Client: The target is a DUF1294 domain-containing protein from Planctomycetota: MRVNITVAGVYGLMSLITFVAYYLDKRAARLGRPRTPEVTLHVLEIFGGWPGALVAQRLIRHKNAKLSYQFVFWVIVMVHVAGWAMVWKQT

The starting nanobody, numbered sequentially along its chain, is: EVQLVESGGGLVQTGGSLRLSCTASGSISSFDTIGWYRQVPGTQYELVAGIDDDGDIYYEDSVKGRFTISRDNAKNTLYLQMNSLKPEDTGMYYCAGWDDGIPSWSWGQGTQVTVSS

Backbone model:
């Protein structure tokens, strides 16, 4: 019970942080400024931000056209899903 | 290390047109942002027109409706069509791209645009 609440809180917070990071990266592109490194965005996704990243890709329409980025993004999502499926199997 | 080379600058009368070209030594699509920047003497570089990795195009407010940015990926060339030029458009125009993979800027040498009244 408490682990589920903590996990939901981490995913929620990281998703918010990641969404803001996507917004700021798009703003940097609009202003012609240095962009957020793709590695930084992927690290945020690994730590639970991938739901926020997915929402940003749809609402802001950012990072959803570059195939190399999308491949790494969906690998991260699949690792998370597989990890939770394994945990669920053990309970 | 993609190199950028500008061409097409020059002297033109108010109301005239110029077309700037920027040719990349490698794939121009490798840049996450590519665009034209200008420096008026005594000022900072500012984005004039740019294309991001989502395909969205941005223009500085003062050039909107007069300048058109375009990209030919087959020729690895970025263009800036400048119409209805004004004396305040005078400056050094640079082609520049941001490559997230390095990360760093790649800058061209610049091409001078001078608009006489």
């Amino acid at each position: 019970m408490r682990v589920n609440i903590t996990v939901a809180g981490v995913y929620g917070l990281m998703s918010l942080i990641t969404f803001v990071a996507y917004y700021l990266d798009k703003r940097a592109a609009r202003l012609g400024r240095p962009r957020t490194p793709e590695v930084t965005l992927h690290v945020l996704e690994i730590f639970g931000g991938w739901p926020g990243a997915l929402v940003a890709q749809r609402l802001i329409r950012h990072k959803n056209a570059k195939l190399s980025y999308q491949f790494v993004f969906w690998v991260i999502v699949m690792v998370h899903v597989a990890g939770w499926a394994m945990v669920w199997k053990q309970t | 290390e993609v190199q950028l080379v500008e061409s097409g600058g020059g002297l033109v009368q108010t109301g005239g047109s110029l077309r700037l070209s920027c040719t990349a030594s490698g794939s121009i699509s490798s840049f996450d942002t590519i665009g034209w920047y200008r420096q008026v003497p005594g000022t900072q570089y500012e984005l004039v027109a740019g294309i991001d990795d989502d395909g969205d195009i941005y223009y500085e407010d003062s050039v909107k409706g007069r300048f058109t940015i375009s990209r030919d990926n087959a020729k690895n060339t970025l263009y800036l069509q400048m119409n209805s030029l004004k004396p305040e458009d005078t400056g050094m125009y640079y082609c520049a791209g941001w490559d997230d993979g390095i990360p760093s800027w790649s800058w061209g040498q610049g091409t001078q645009v001078t608009v006489s009244s």

Consultant: All structures and outcomes here are computed predictions, untested by experiment.

Client: Could D52N give the binder a tighter hold on the target?

Consultant: No, a far looser hold is predicted. In the parent, D52 in the binder's CDR2 loop forms a salt bridge with target K26. Asparagine has a similar size but no charge, and the mutant finds no reliable binding position, suggesting that the charge matters.

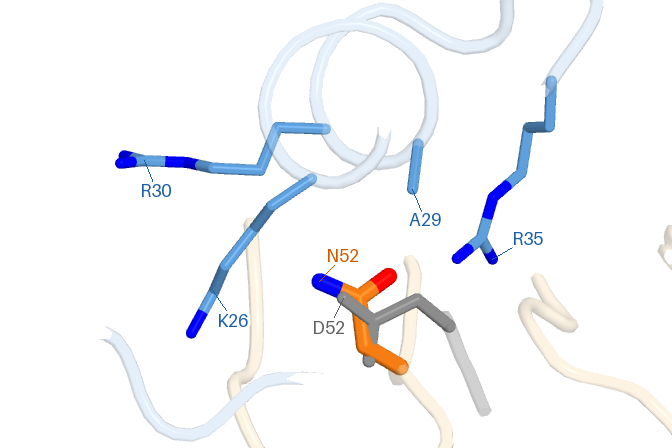
D52N near target K26, A29, R30 and R35, with the old side chain gray, the new one orange and target residues blue. These views use one predicted model apiece and draw its polar contacts as dashes; the text goes by what most predictions agree on, which may be fewer bonds.

Client: Hypothetically, would D53F make binding worse or better?

Consultant: Worse, in the prediction. Binder D53, also in CDR2, pairs with the positive charges of target R35 and K63. Phenylalanine cannot form those salt bridges, which may explain why no convincing complex emerges.

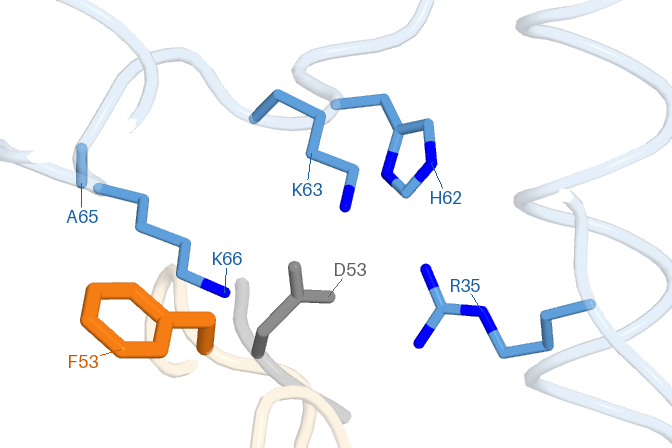
D53F beside target R35, H62, K63 and K66.

Client: What happens to binding when the binder carries D100I?

Consultant: It is predicted to deteriorate. D100 in CDR3 rests against target P37 and E38 and hydrogen-bonds to the E38 backbone. Isoleucine removes a negative charge near E38, yet the binder's placement becomes uncertain. The hydrogen bond may be worth more than relief from repulsion.

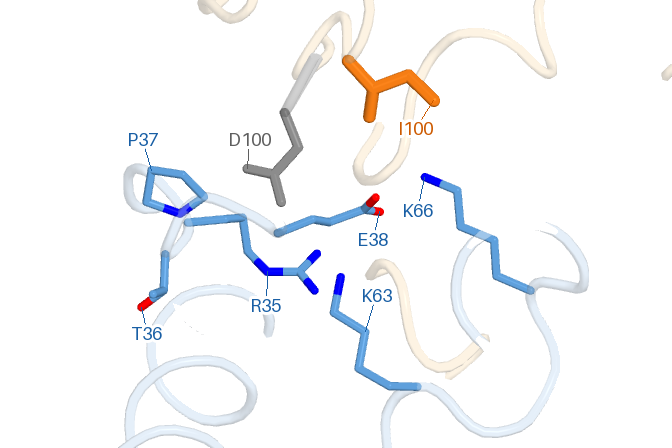
D100I laid onto the parent's pose, near target T36, P37 and E38.

Client: If D53E were made, would you call the result a stronger or weaker binder?

Consultant: Stronger, as modelled, so this mutant becomes the parent. Glutamate keeps the salt bridges to target R35 and K63, though it approaches the like-charged D25. Binder D54 gains a hydrogen bond to the target's N64 backbone, and binder D56 a salt bridge to target R61, while binder D32 loses its backbone hydrogen bond to R35. The longer side chain may let CDR2 settle more comfortably.

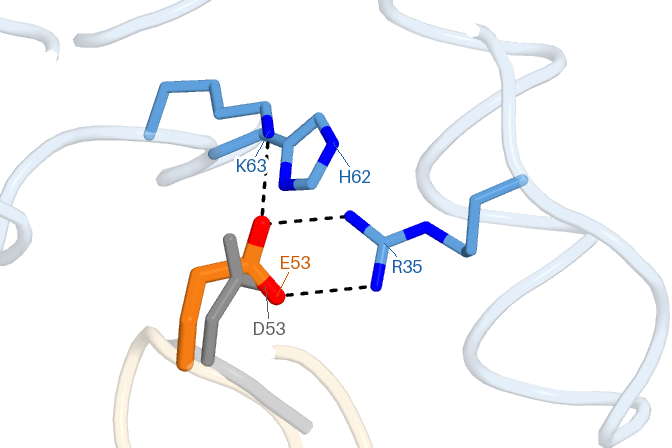
D53E with target R35, H62 and K63.

Client: In what direction, if any, would D32L move binding?

Consultant: Upward, by prediction, and D32L joins D53E in the parent. D32 in CDR1 forms a salt bridge with target K66 but sits near the negative E38. Leucine instead packs against E38 and restores the backbone hydrogen bond to target R35. Trading repulsion for packing plausibly outweighs the losses: the K66 bridge, the newly gained D54 and D56 contacts, and binder W105's contact with target G32.

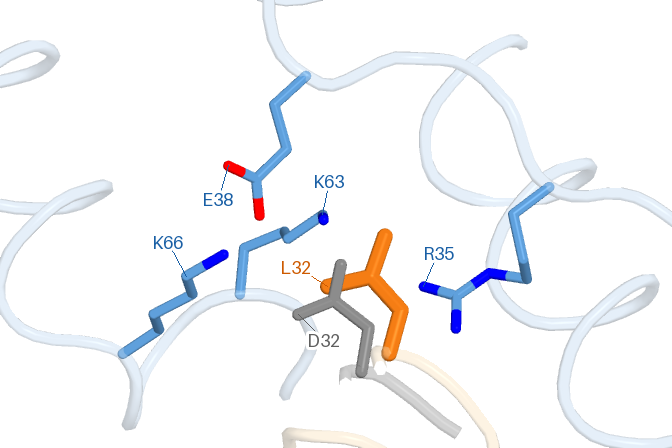
D32L among target R35, E38, K63 and K66.

Client: Is binding enhanced by the W98R mutation?

Consultant: No, predicted binding is greatly diminished. W98 in CDR3 lies against target P34 and R35, whereas the mutant has no dependable docking position. Arginine probably both sacrifices a broad packing surface and repels R35.

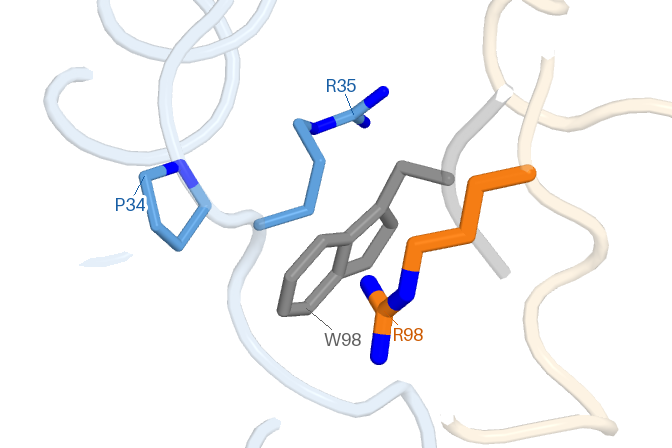
W98R next to target P34 and R35.

Client: Could T33K tighten the binder's hold?

Consultant: No, the computed hold is much looser. T33 in CDR1 hydrogen-bonds to target R35. With lysine, no clear bound arrangement appears, perhaps because a long, positive side chain is unwelcome beside that arginine.

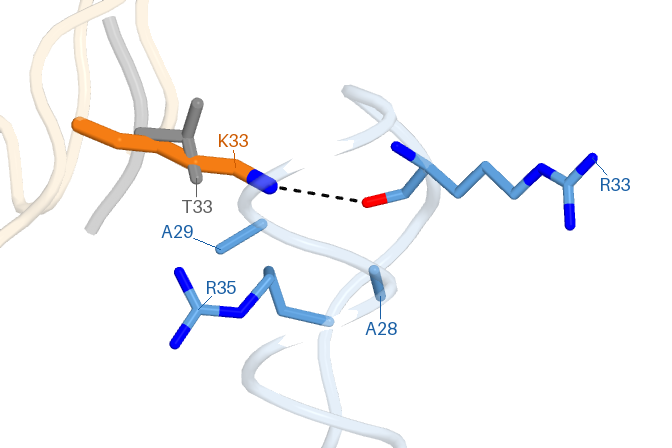
T33K near target A28, A29, R33 and R35.

Client: Would L32S make the binder worse or better?

Consultant: Worse, according to the model. Serine keeps the backbone hydrogen bond to target R35 and also bonds to it through the side chain, but gives up the packing on E38. Binder D100 loses its contacts with target P37 and the E38 backbone while gaining a salt bridge to K66, and binder W105 picks up target G32 and R33. These gains apparently fail to cover the losses around E38.

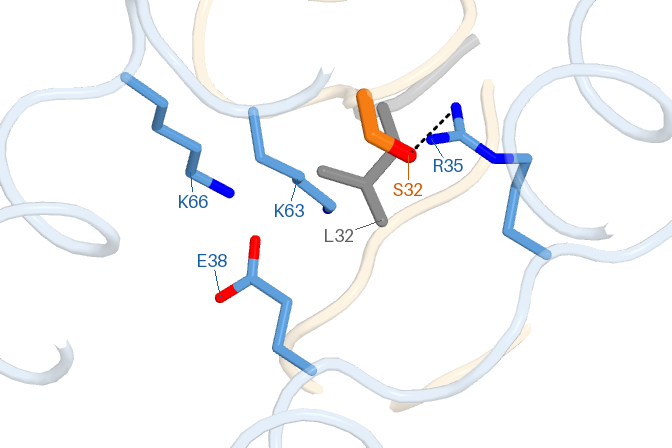
L32S with target R35, E38, K63 and K66.

Client: What happens to binding with L32V?

Consultant: It is expected to deteriorate sharply. Valine touches target R35 but lacks leucine's E38 packing and backbone hydrogen bond. In the binder's framework, L47 loses contact with target L31, although W105 in CDR3 gains target G32 and R33. Hydrophobicity alone seems insufficient, and the shorter, beta-branched shape may fit poorly.

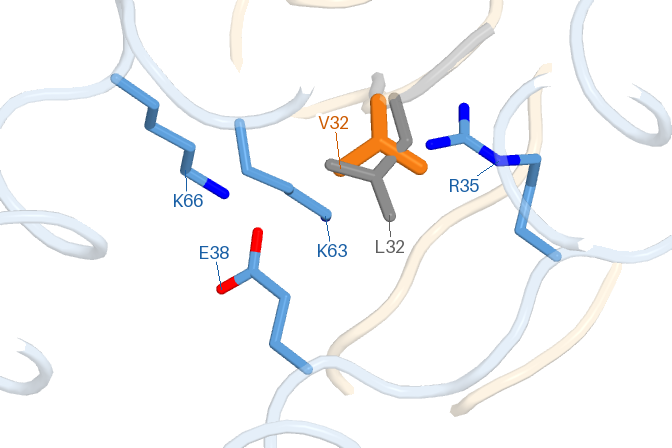
L32V beside target R35, E38, K63 and K66.

Client: Would you call the T33M mutant a stronger or weaker binder?

Consultant: Weaker, as computed. Methionine reaches target A29 but loses threonine's hydrogen bond to R35. The new nonpolar contact seems an inadequate replacement.

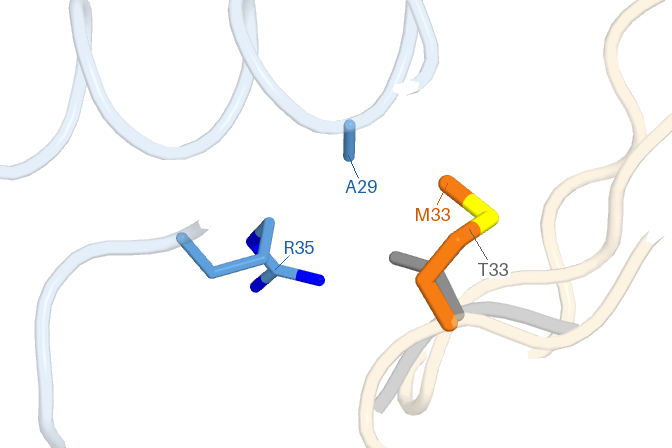
T33M with target A29 and R35.

Client: Which way, if at all, would L32Y move binding?

Consultant: Steeply downward, in the prediction. Tyrosine still packs against target E38 and adds hydrogen bonds to E38 and K66, while binder W105 gains target G32 and R33. The backbone hydrogen bond to target R35 disappears, but the contacts do not explain so large a drop.

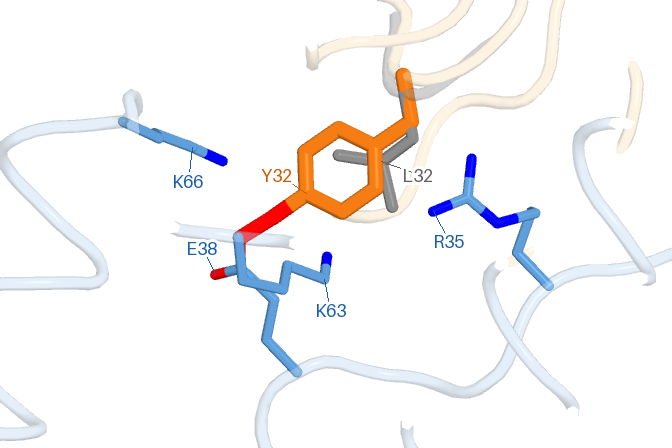
L32Y among target R35, E38, K63 and K66.

Client: Is binding enhanced by W105Y?

Consultant: Yes, predicted binding is enhanced, and the parent now carries W105Y too. The CDR3 tryptophan touches only target P34. Tyrosine keeps that contact, packs against R33 and hydrogen-bonds to the backbone of G32 and R33. A ring bearing a hydroxyl seems well suited to this target loop. Meanwhile, binder L32 gains packing on target K66 and loses its backbone hydrogen bond to R35.

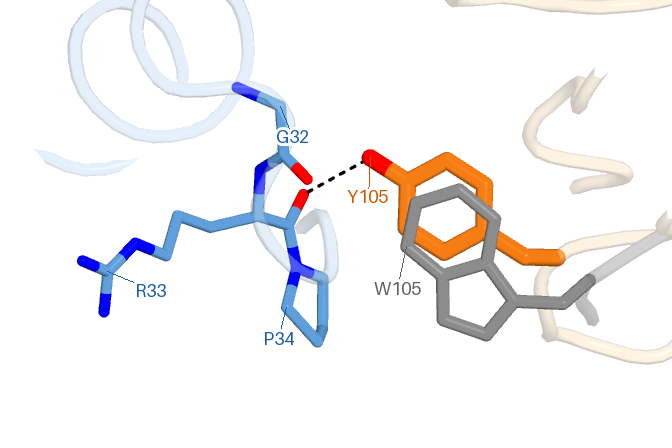
W105Y alongside target G32, R33 and P34.

Client: Could I102T give a tighter hold?

Consultant: No, the modelled hold stays similar, and the parent keeps I102. Neither isoleucine nor threonine makes lasting contact with the target from this CDR3 position, which probably explains the indifference.

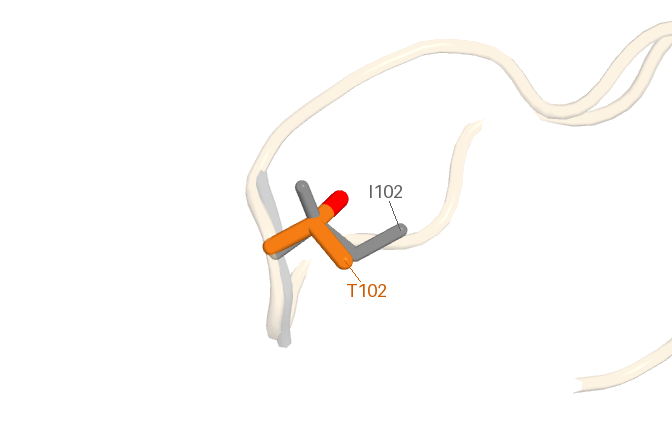
I102T, with no target residue close enough to draw.

Client: Hypothetically, would T33I make binding worse or better?

Consultant: Worse, by prediction. Isoleucine is branched like threonine but has no hydroxyl. The hydrogen bond to target R35 goes with no steady contact replacing it, and binder L32 loses its packing on target K66. Together with lysine and methionine, this suggests the position needs a small hydrogen-bonding side chain.

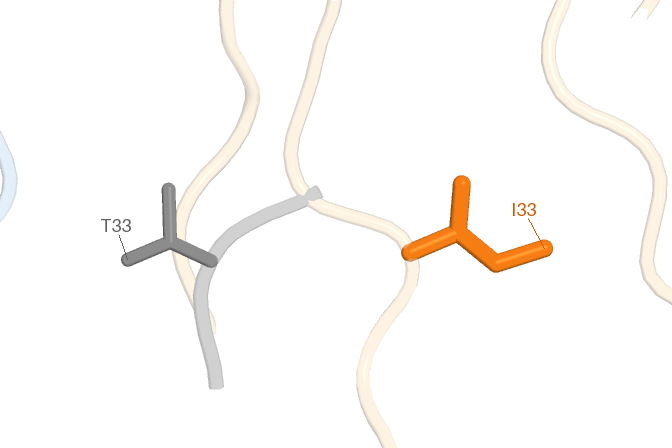
T33I, with the parent laid onto the mutant's pose and no target residue near enough to draw.

Client: What happens when the binder carries D52L?

Consultant: Predicted binding deteriorates badly. Leucine cannot make aspartate's salt bridge with target K26, and no well-defined complex results. Since polar and nonpolar neutral replacements both fare poorly, the negative charge is the likely requirement.

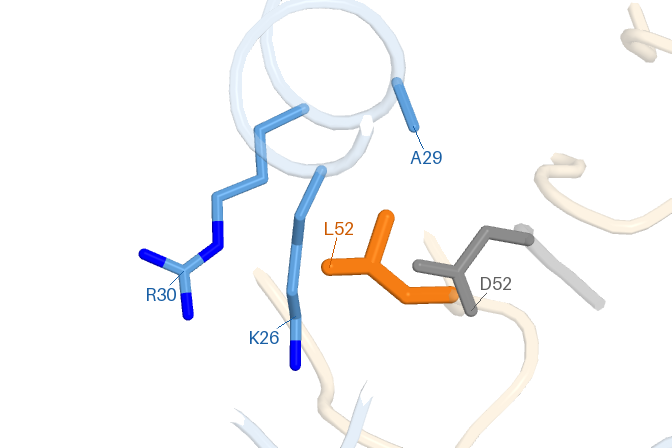
D52L near target K26, A29 and R30.

Client: If D54R were made, would the binder be stronger or weaker?

Consultant: Far weaker, as modelled. D54 in CDR2 forms a salt bridge with target K26, packs against and hydrogen-bonds to H62, and bonds to the K63 backbone. The mutant cannot be placed reliably, presumably because a bulky positive residue disrupts that network and repels the lysines.

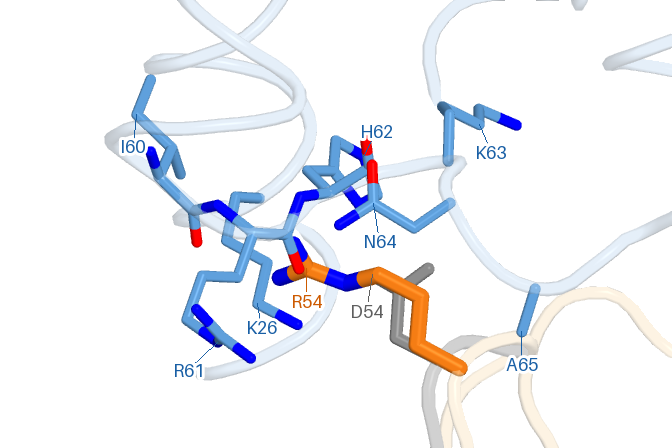
D54R laid onto the parent's pose, near target K26, R61, H62 and K63.

Client: Which design comes out best overall?

Consultant: The D32L/D53E/W105Y mutant, which is predicted to bind far better than the start and has a confidently modelled interface: EVQLVESGGGLVQTGGSLRLSCTASGSISSFLTIGWYRQVPGTQYELVAGIDEDGDIYYEDSVKGRFTISRDNAKNTLYLQMNSLKPEDTGMYYCAGWDDGIPSYSWGQGTQVTVSS

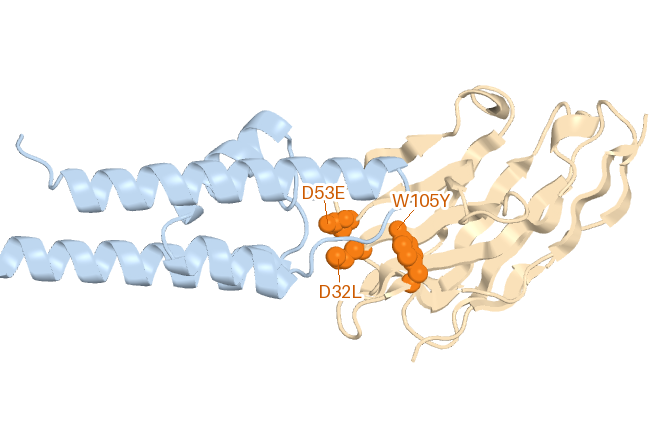
The whole final complex, with the target pale blue, the binder pale orange and the D32L/D53E/W105Y side chains as orange spheres.

Client: What does this target want from a binder?

Consultant: The predictions favor an acidic CDR2 facing the target's positive residues: binder D52, D54 and D56 around target K26, and the longer E53 reaching R35 and K63. In CDR1, they favor leucine at 32 against target E38 and threonine at 33 bonding to R35. In CDR3, they favor aromatic W98 and Y105 along the target loop from G32 to R35, with D100 bonding to the target's E38 backbone. Binder Y37, L47 and Y58 add packing, though no mutant probes them.

They argue against neutralizing the acids at 52, 53 and 100, placing positive charges at 33, 54 or 98, enlarging residue 33, or replacing L32 with serine, valine or tyrosine.